Mutating an antibody Fv against a HigA2-like helix-turn-helix protein

The target, a HigA2-like helix-turn-helix domain-containing protein from Pseudomonadota: MIEIEEGSKNVYADLGMADAGDMILKAQLVTKIGELIERRKWSKPQVADALDIPQSELSHILCGHFRSMSKAKMLDYLTKLEET

The starting Fv: VH: EVQLQESGPSLVKPSQTLSLTCSVTGDSVPKRLWSWIRKFPGNKLEYMGYISALGYTYYHPSLKSRISITRDTSKNQHYLQLSSVTTEDTATYYCANTARGYWGEGTLVTVSA VL: DIVLTQSPATLSVTPGDSVSLSCRASQSVFLFLHWYQQKSHESPRLLIKYIGYLESGIPSRFSGSGSGTDFTLSINSVETEDFGMYFCQQSMTFPYTFGGGTKLEIK

Here is the predicted structure of the unmutated complex.
Amino acid sequence: MIEIEEGSKNVYADLGMADAGDMILKAQLVTKIGELIERRKWSKPQVADALDIPQSELSHILCGHFRSMSKAKMLDYLTKLEET
Amino acid sequence: EVQLQESGPSLVKPSQTLSLTCSVTGDSVPKRLWSWIRKFPGNKLEYMGYISALGYTYYHPSLKSRISITRDTSKNQHYLQLSSVTTEDTATYYCANTARGYWGEGTLVTVSA
Amino acid sequence: DIVLTQSPATLSVTPGDSVSLSCRASQSVFLFLHWYQQKSHESPRLLIKYIGYLESGIPSRFSGSGSGTDFTLSINSVETEDFGMYFCQQSMTFPYTFGGGTKLEIK
Repeated sequence: MIEIEEGSKNVYADLGMADAGDMILKAQLVTKIGELIERRKWSKPQVADALDIPQSELSHILCGHFRSMSKAKMLDYLTKLEET
Repeated sequence: EVQLQESGPSLVKPSQTLSLTCSVTGDSVPKRLWSWIRKFPGNKLEYMGYISALGYTYYHPSLKSRISITRDTSKNQHYLQLSSVTTEDTATYYCANTARGYWGEGTLVTVSA
Repeated sequence: DIVLTQSPATLSVTPGDSVSLSCRASQSVFLFLHWYQQKSHESPRLLIKYIGYLESGIPSRFSGSGSGTDFTLSINSVETEDFGMYFCQQSMTFPYTFGGGTKLEIK
């Protein structure tokens, strides 16, 4: 399990306890958001609306500040992005 | 409960335009992405394209410029038009939102002289 | 286009057997791989999304696993209602694509 590759600015915040599958899911969420912005021409407000969250929360997600977000919530967000 | 229902002709002549309607109940058409998917004889599925909640359309490249997906928010419906059909367009056509697992019952469209 | 290759094409089993259905992608689809069941004269039914997350109401005998390009749908102790077609589908890159299907049939 390689914690350094999570894209954190302080990669030595190696929790050692983070589930590798959970980190992959978080990365996929950010990747899908980026694809929507670039390929579907969504604005950040439109993404925030699709997720039913404030733009400030979307900014946290895009910066990778969501390690406390549950797997269920991340899957809910992926579903919301793909259903709109 | 969300329900999708396809309607339209079951028989279309070659070179004509195939036009189908999807009527949606239990959800709001402008709030969701809506897809058209077809199943050919032999069980091959093709994702034809979709209209996003924002109204942008995305089409399978093999259908080029002969496909059109539109919607009417006041009727809570979305539509498929496929022009210049050939017998190779014979298939069961589904309207769907695949991310939510919503599918219509499907309608068989036969293209025959 | 991302090609999804399913194997075997047909799988003949007796109820109670455990089975695995394979789906291989021509390039990585990351977590954007989903599984459908389609019985004769019915619409496709979403079973599993994002590799291994069961849809509400799907029996726990169904499970999904894999990563990147190699994915598996497993059915632990097949029941008579499970016979039919199974398709994988990717939503990573448009056009989205389906596998050719595996027919699960009674031996």

Binder residues carry H: or L: for the heavy or light chain, and target residues have no prefix. Numbering is sequential along each chain rather than by an antibody scheme. All structures and binding changes here are computed, not measured in the lab.

The heavy chain starts out against the target's C-terminal Glu82, Glu83 and Thr84, and against helical Arg40 and Gln46 and the loop residue Trp42 between them. The light chain covers a helical surface that includes Leu25, Gln28, Lys32, Leu75, Leu78 and Glu82. Each trial mutates the parent sequence, meaning the best design so far, and is compared with it.

Trial 1 is H:Arg100Leu in CDR-H3, where the arginine lies against Glu83 and forms a salt bridge with it. For this variant, binding probably persists about unchanged, so the parent stays. Leucine still touches Glu83 without the charge pairing. The bridge may be dispensable because H:Arg32 also pairs with that glutamate.

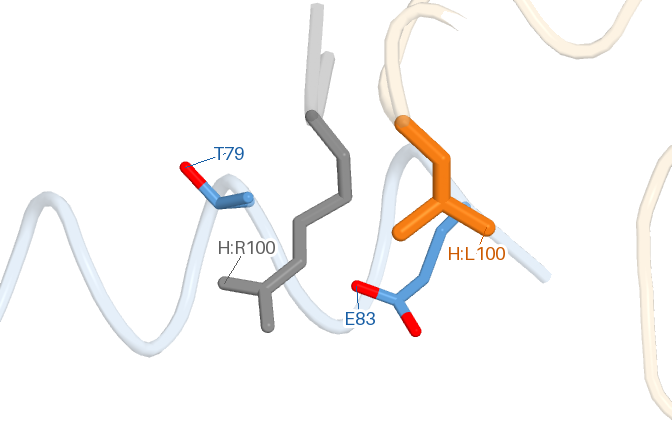
H:Arg100Leu beside Thr79 and Glu83, with the old side chain gray, the new one orange and target residues blue. In every panel, a dashed line is a polar contact in that particular model; only those that persist from model to model count as bonds in the text.

Trial 2 is H:Leu33Phe in CDR-H1. The leucine rests on Thr84 and makes a backbone-to-backbone hydrogen bond with Glu83. The mutant should bind less avidly than the parent sequence and is dropped. It has no reliable pose to inspect, but the ring may be too bulky to let the two backbones meet.

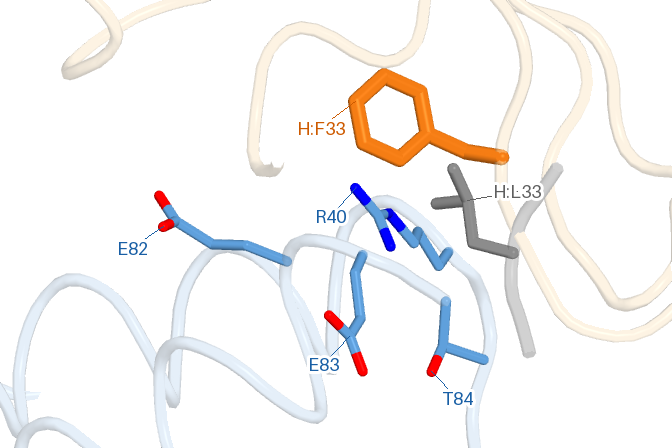
H:Leu33Phe with Arg40, Glu82, Glu83 and Thr84.

Trial 3 pairs H:Leu54Lys in CDR-H2 with L:Leu31Lys in CDR-L1. The heavy-chain leucine sits on Trp42 and Gln46, the light-chain one on Leu25 and Gln28. Predicted binding moves sharply downward, and the pair is discarded. Again no trustworthy pose emerges. Putting charges against greasy side chains is a plausible cause, though the blame cannot be divided.

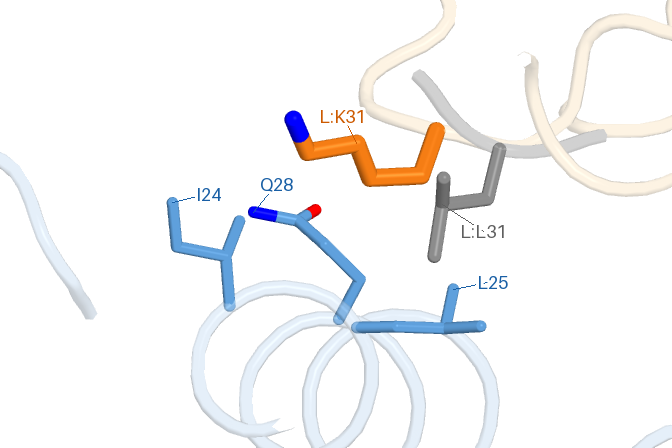
L:Leu31Lys with Ile24, Leu25 and Gln28.

Trial 4 is L:Tyr50Ile in CDR-L2. This tyrosine contacts Leu75, Leu78 and Glu82, and hydrogen-bonds to Glu82 and the Leu78 backbone. Modelled binding is down against the parent sequence, which stays. The pose shifts: isoleucine ends up by Ile2, and the backbone bonds from H:Leu33 to Glu83 and H:Ala53 to Thr84 disappear. The tyrosine's broad ring and hydroxyl probably help hold the Fv in register.

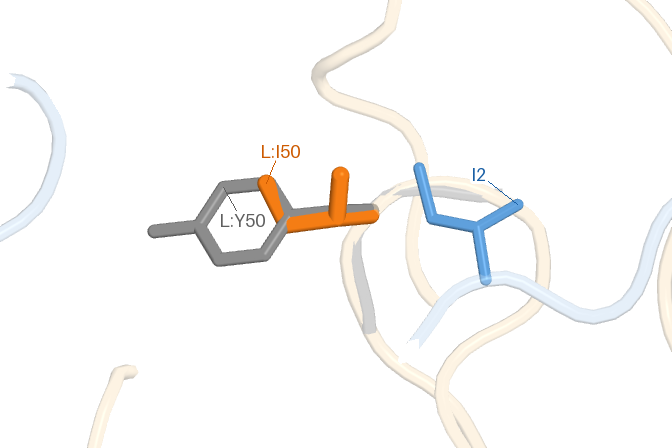
L:Tyr50Ile near Ile2, with the old binder laid onto the new pose.

Trial 5 is L:Phe94Tyr, at a CDR-L3 position with no steady target contact. Applied to the parent sequence, it is predicted to favor binding, and it is carried forward. The tyrosine settles against Arg39, and L:Lys49 gains a salt bridge to Glu82, while H:Tyr58 leaves Arg40. The added hydroxyl likely makes this position a better neighbor for a charged arginine.

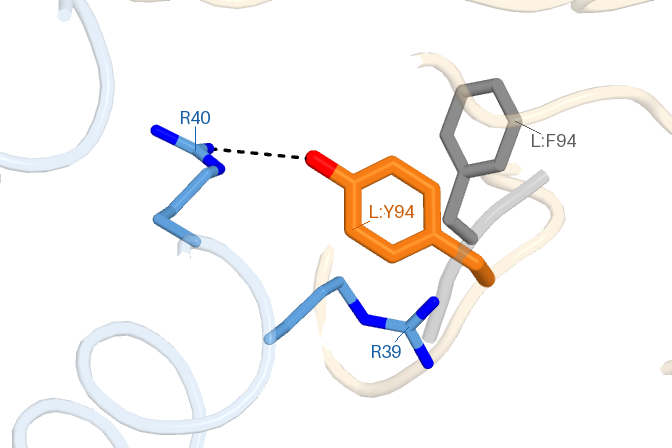
L:Phe94Tyr with Arg39 and Arg40.

Trial 6 combines H:Tyr50Gln and H:Ala53Gly in CDR-H2. The tyrosine now only grazes Arg39 and Arg40, while the alanine touches Thr84 and bonds to it backbone to backbone. The pair is expected to weaken binding and is not kept. Glutamine just brushes Arg40, and glycine keeps the backbone bond but loses the packing. A lost methyl, a floppier loop or the missing ring could each be responsible.

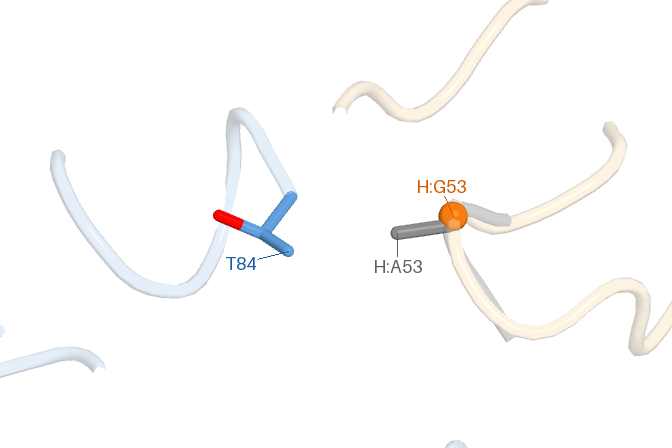
H:Ala53Gly with Thr84.

Trial 7 changes the same alanine on Thr84 with H:Ala53Leu, and adds L:Met92Glu in CDR-L3, where the methionine backbone hydrogen-bonds to Lys32. For this variant, binding probably deteriorates, so the parent stands. Both positions keep their contacts, which leaves the decline unexplained. The glutamate forms no salt bridge with Lys32, despite being close by.

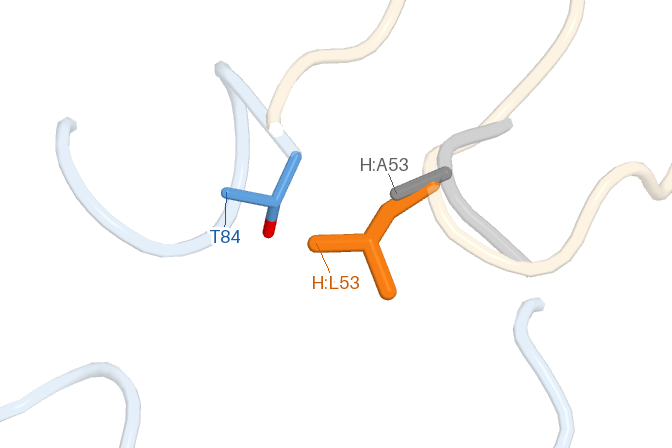
H:Ala53Leu with Thr84.

Trial 8 is H:Ser52Asp in CDR-H2, where the serine makes only glancing contact with Arg40 and Thr84. The mutant should bind more avidly, and it becomes the parent sequence. Aspartate fits against Arg40 and Trp42, forming a salt bridge with the first and a hydrogen bond with the second. H:Ala53 and H:Tyr56 also close in on Trp42, though the L:Lys49 bridge goes. A short carboxylate seems well placed to serve both the arginine and the indole NH.

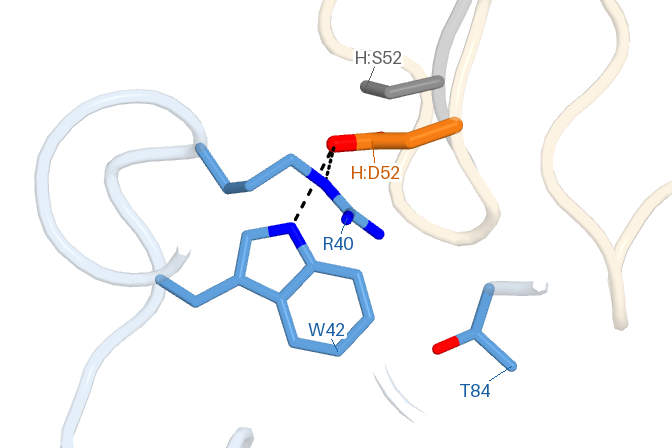
H:Ser52Asp with Arg40, Trp42 and Thr84.

Trial 9 is L:Tyr94Ser, removing the ring that lies on Arg39. Computed binding moves neither up nor down to speak of, and tyrosine stays. Serine hydrogen-bonds to Arg39 instead. Since phenylalanine fared worse than tyrosine, a polar group that engages the arginine appears to matter more than a ring.

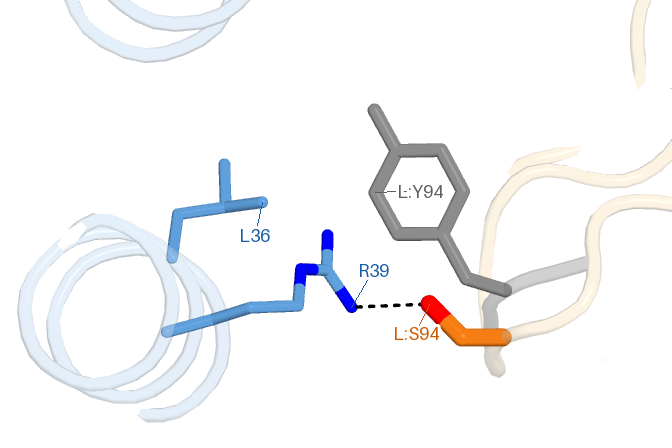
L:Tyr94Ser with Leu36 and Arg39.

Trial 10 is H:Asp52Glu, lengthening the acid that engages Arg40 and Trp42. Predicted binding is down against the parent sequence, so aspartate is retained. Glutamate still touches and hydrogen-bonds to Trp42 but loses Arg40, as does H:Tyr50. The charge is identical, so the extra methylene probably puts the carboxylate out of position for the salt bridge.

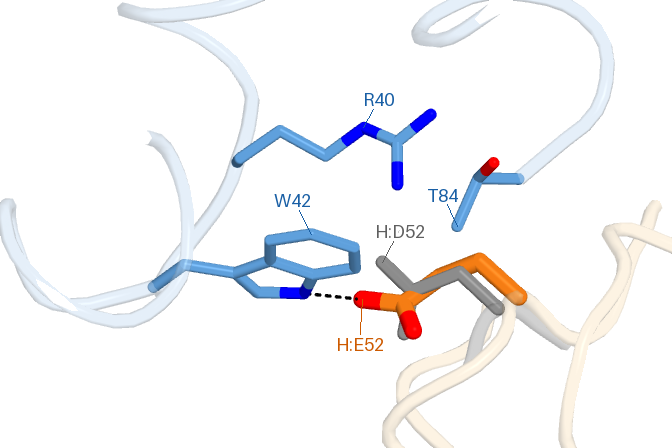
H:Asp52Glu with Arg40, Trp42 and Thr84.

Trial 11 joins H:Leu33Pro, at the residue that bonds to the Glu83 backbone and touches Thr84, with L:Tyr94His, at the residue on Arg39. Together they are predicted to disfavor binding strongly, and both are dropped. Proline stays near Glu83 and Thr84, but the backbone bond vanishes, as fits a residue with no amide hydrogen. Histidine finds no steady contact, and the H:Arg32 bridge to Glu83 also breaks. Either mutation could account for much of the loss.

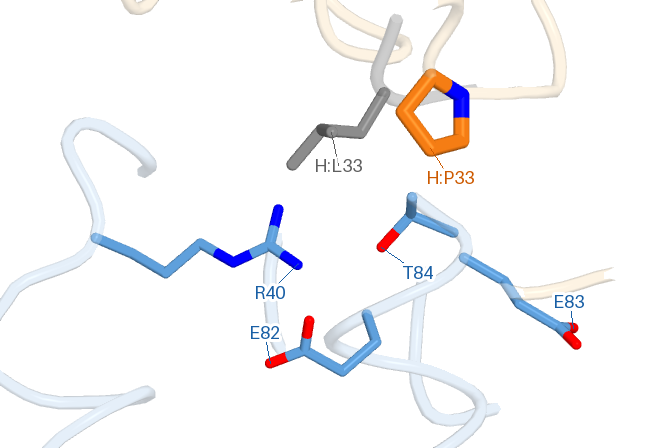
H:Leu33Pro with Arg40, Glu82, Glu83 and Thr84.

Trial 12 is H:Ala53Ser. The alanine now touches Trp42 as well as Thr84, with its backbone bond intact. The mutation is expected to leave binding about as is, and is not adopted. Serine adds a hydrogen bond to the Thr84 backbone but gives up Trp42, which may be an even trade.

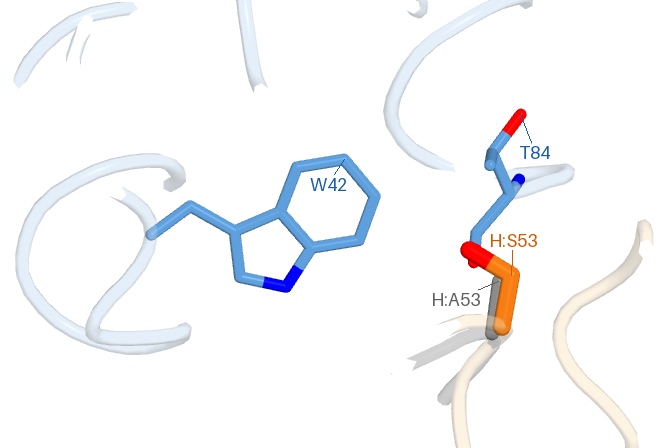
H:Ala53Ser with Trp42 and Thr84.

Trial 13 pairs H:Leu54Phe, on Trp42 and Gln46, with L:Phe32Leu in CDR-L1, where the phenylalanine contacts Lys32 and Leu78. For this variant, binding probably improves, and both mutations enter the parent sequence. H:Phe54 keeps the same partners, while L:Leu32 touches only Lys32. L:Met92 now packs against Lys32, and L:Tyr96 hydrogen-bonds to Glu82. The smaller leucine may let CDR-L3 come closer, or the new ring may suit Trp42; this trial cannot separate them.

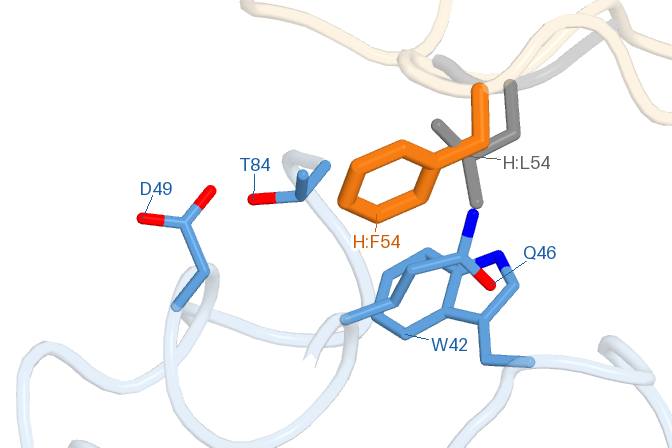
H:Leu54Phe with Trp42, Gln46, Asp49 and Thr84.

Trial 14 is L:Tyr94Asp, again replacing the ring on Arg39. The mutant should bind about as avidly as the parent sequence, which is unchanged. Aspartate forms a salt bridge with Arg39, apparently worth no more than the tyrosine contact. The cost of taking both charges out of water may offset their attraction.

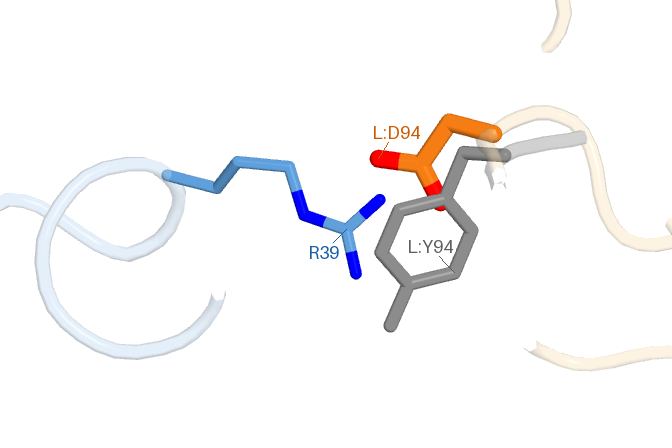
L:Tyr94Asp with Arg39.

Trial 15 combines H:Arg100Leu, at the arginine bridging to Glu83, with L:Ser91Ala in CDR-L3, where the serine by now only skims Lys32 and Glu82. Modelled binding holds roughly level, and neither mutation is kept. Leucine stays on Glu83, H:Asn97 stops packing there, and alanine just brushes Lys32. Neither original side chain looks essential.

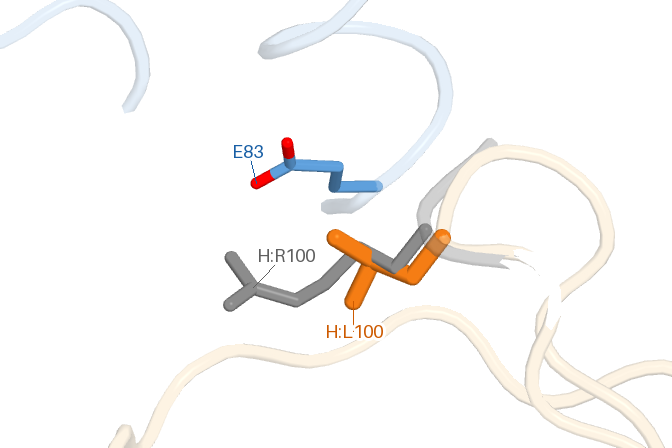
H:Arg100Leu with Glu83.

Trial 16 pairs H:Asp52Phe, at the acid bonded to Arg40 and Trp42, with L:Ser28Ile at a CDR-L1 position lacking steady contact. Predicted binding is far down, and the parent stands. Phenylalanine touches both residues but makes neither polar bond, and the H:Arg32 bridge to Glu83 is lost. Isoleucine also has no steady contact, so losing the aspartate is the likelier cause, though it is not isolated here.

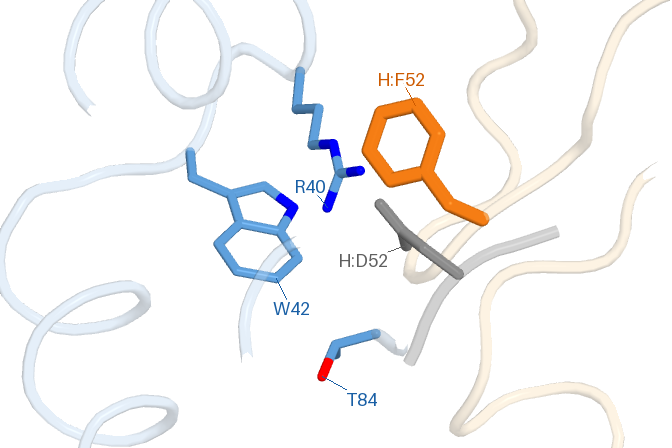
H:Asp52Phe with Arg40, Trp42 and Thr84.

Trial 17 combines the reversion H:Phe54Leu, on Trp42 and Gln46, with H:Arg100Leu, at the Glu83 salt bridge. The pair is computed to be roughly binding-neutral and is not adopted. Leucine at H:54 keeps both partners, and leucine at H:100 again touches Glu83. Since H:Arg100Leu was neutral alone, this hints that L:Phe32Leu contributed more to trial 13, although it was never tried by itself.

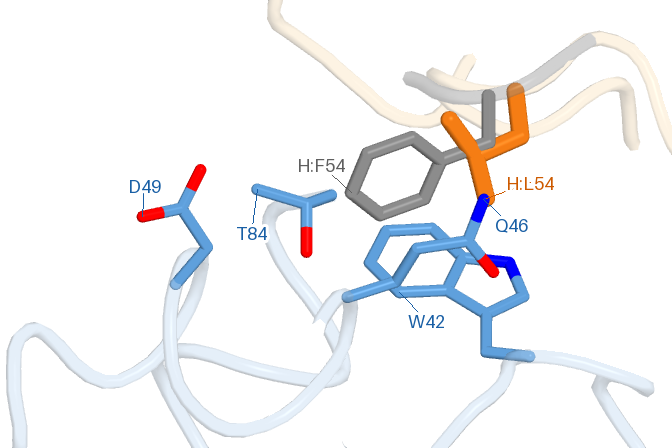
H:Phe54Leu with Trp42, Gln46, Asp49 and Thr84.

Trial 18 is L:Tyr96Asn in CDR-L3, where the tyrosine hydrogen-bonds to Glu82. It is expected to leave binding essentially as is, so tyrosine remains. Asparagine makes no steady target contact, suggesting that this hydrogen bond adds little.

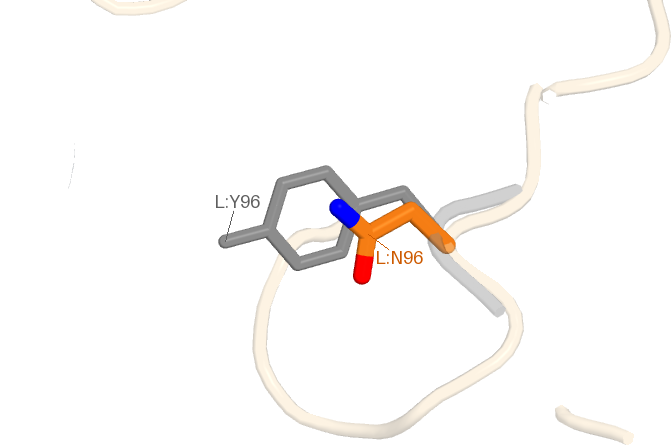
L:Tyr96Asn, with the old binder laid onto the new pose and no target residue close enough to draw.

The best design overall is the one from trial 13, carrying H:Ser52Asp, H:Leu54Phe, L:Phe32Leu and L:Phe94Tyr. It has a confidently modelled interface and is predicted to bind far better than the start.

Its sequence: VH: EVQLQESGPSLVKPSQTLSLTCSVTGDSVPKRLWSWIRKFPGNKLEYMGYIDAFGYTYYHPSLKSRISITRDTSKNQHYLQLSSVTTEDTATYYCANTARGYWGEGTLVTVSA VL: DIVLTQSPATLSVTPGDSVSLSCRASQSVFLLLHWYQQKSHESPRLLIKYIGYLESGIPSRFSGSGSGTDFTLSINSVETEDFGMYFCQQSMTYPYTFGGGTKLEIK

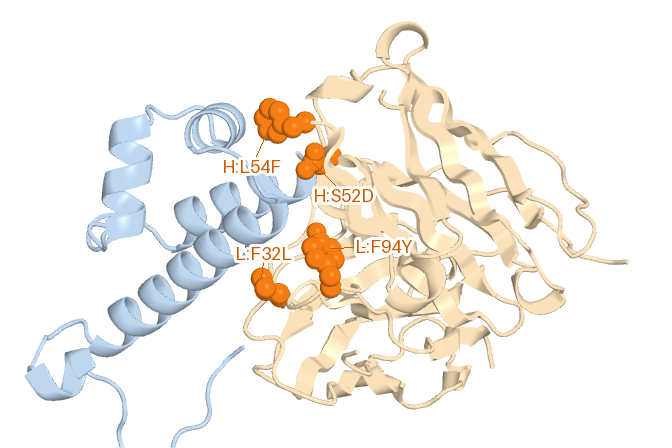
The whole final complex, with the target pale blue, the binder pale orange and side chains that differ from the start as orange spheres.

The predictions favor a binder that holds the target's C-terminus by its backbone and places a short acid at Arg40 and Trp42. That means aspartate at H:52, where serine and glutamate both do worse. The backbone grip on Glu83 and Thr84 comes from leucine at H:33 and a small residue, alanine or serine, at H:53. H:Arg32 supplies a salt bridge to Glu83, though it was never mutated. Leucine or phenylalanine at H:54 covers Trp42 and Gln46.

On the light chain, the predictions favor tyrosine at L:50 against the Leu75 helix, leucine at L:32 beside Lys32 (tested only in combination), and a polar group at L:94 that reaches Arg39, whether tyrosine, serine or aspartate. H:100, L:91 and L:96 look forgiving.

They argue against phenylalanine at H:33 and isoleucine at L:50. On the weaker evidence of paired mutations, they also disfavor proline at H:33, phenylalanine at H:52, glycine or leucine at H:53, and lysine at the hydrophobic positions H:54 and L:31. An extra salt bridge or hydrogen bond does not by itself raise predicted binding here; its placement matters.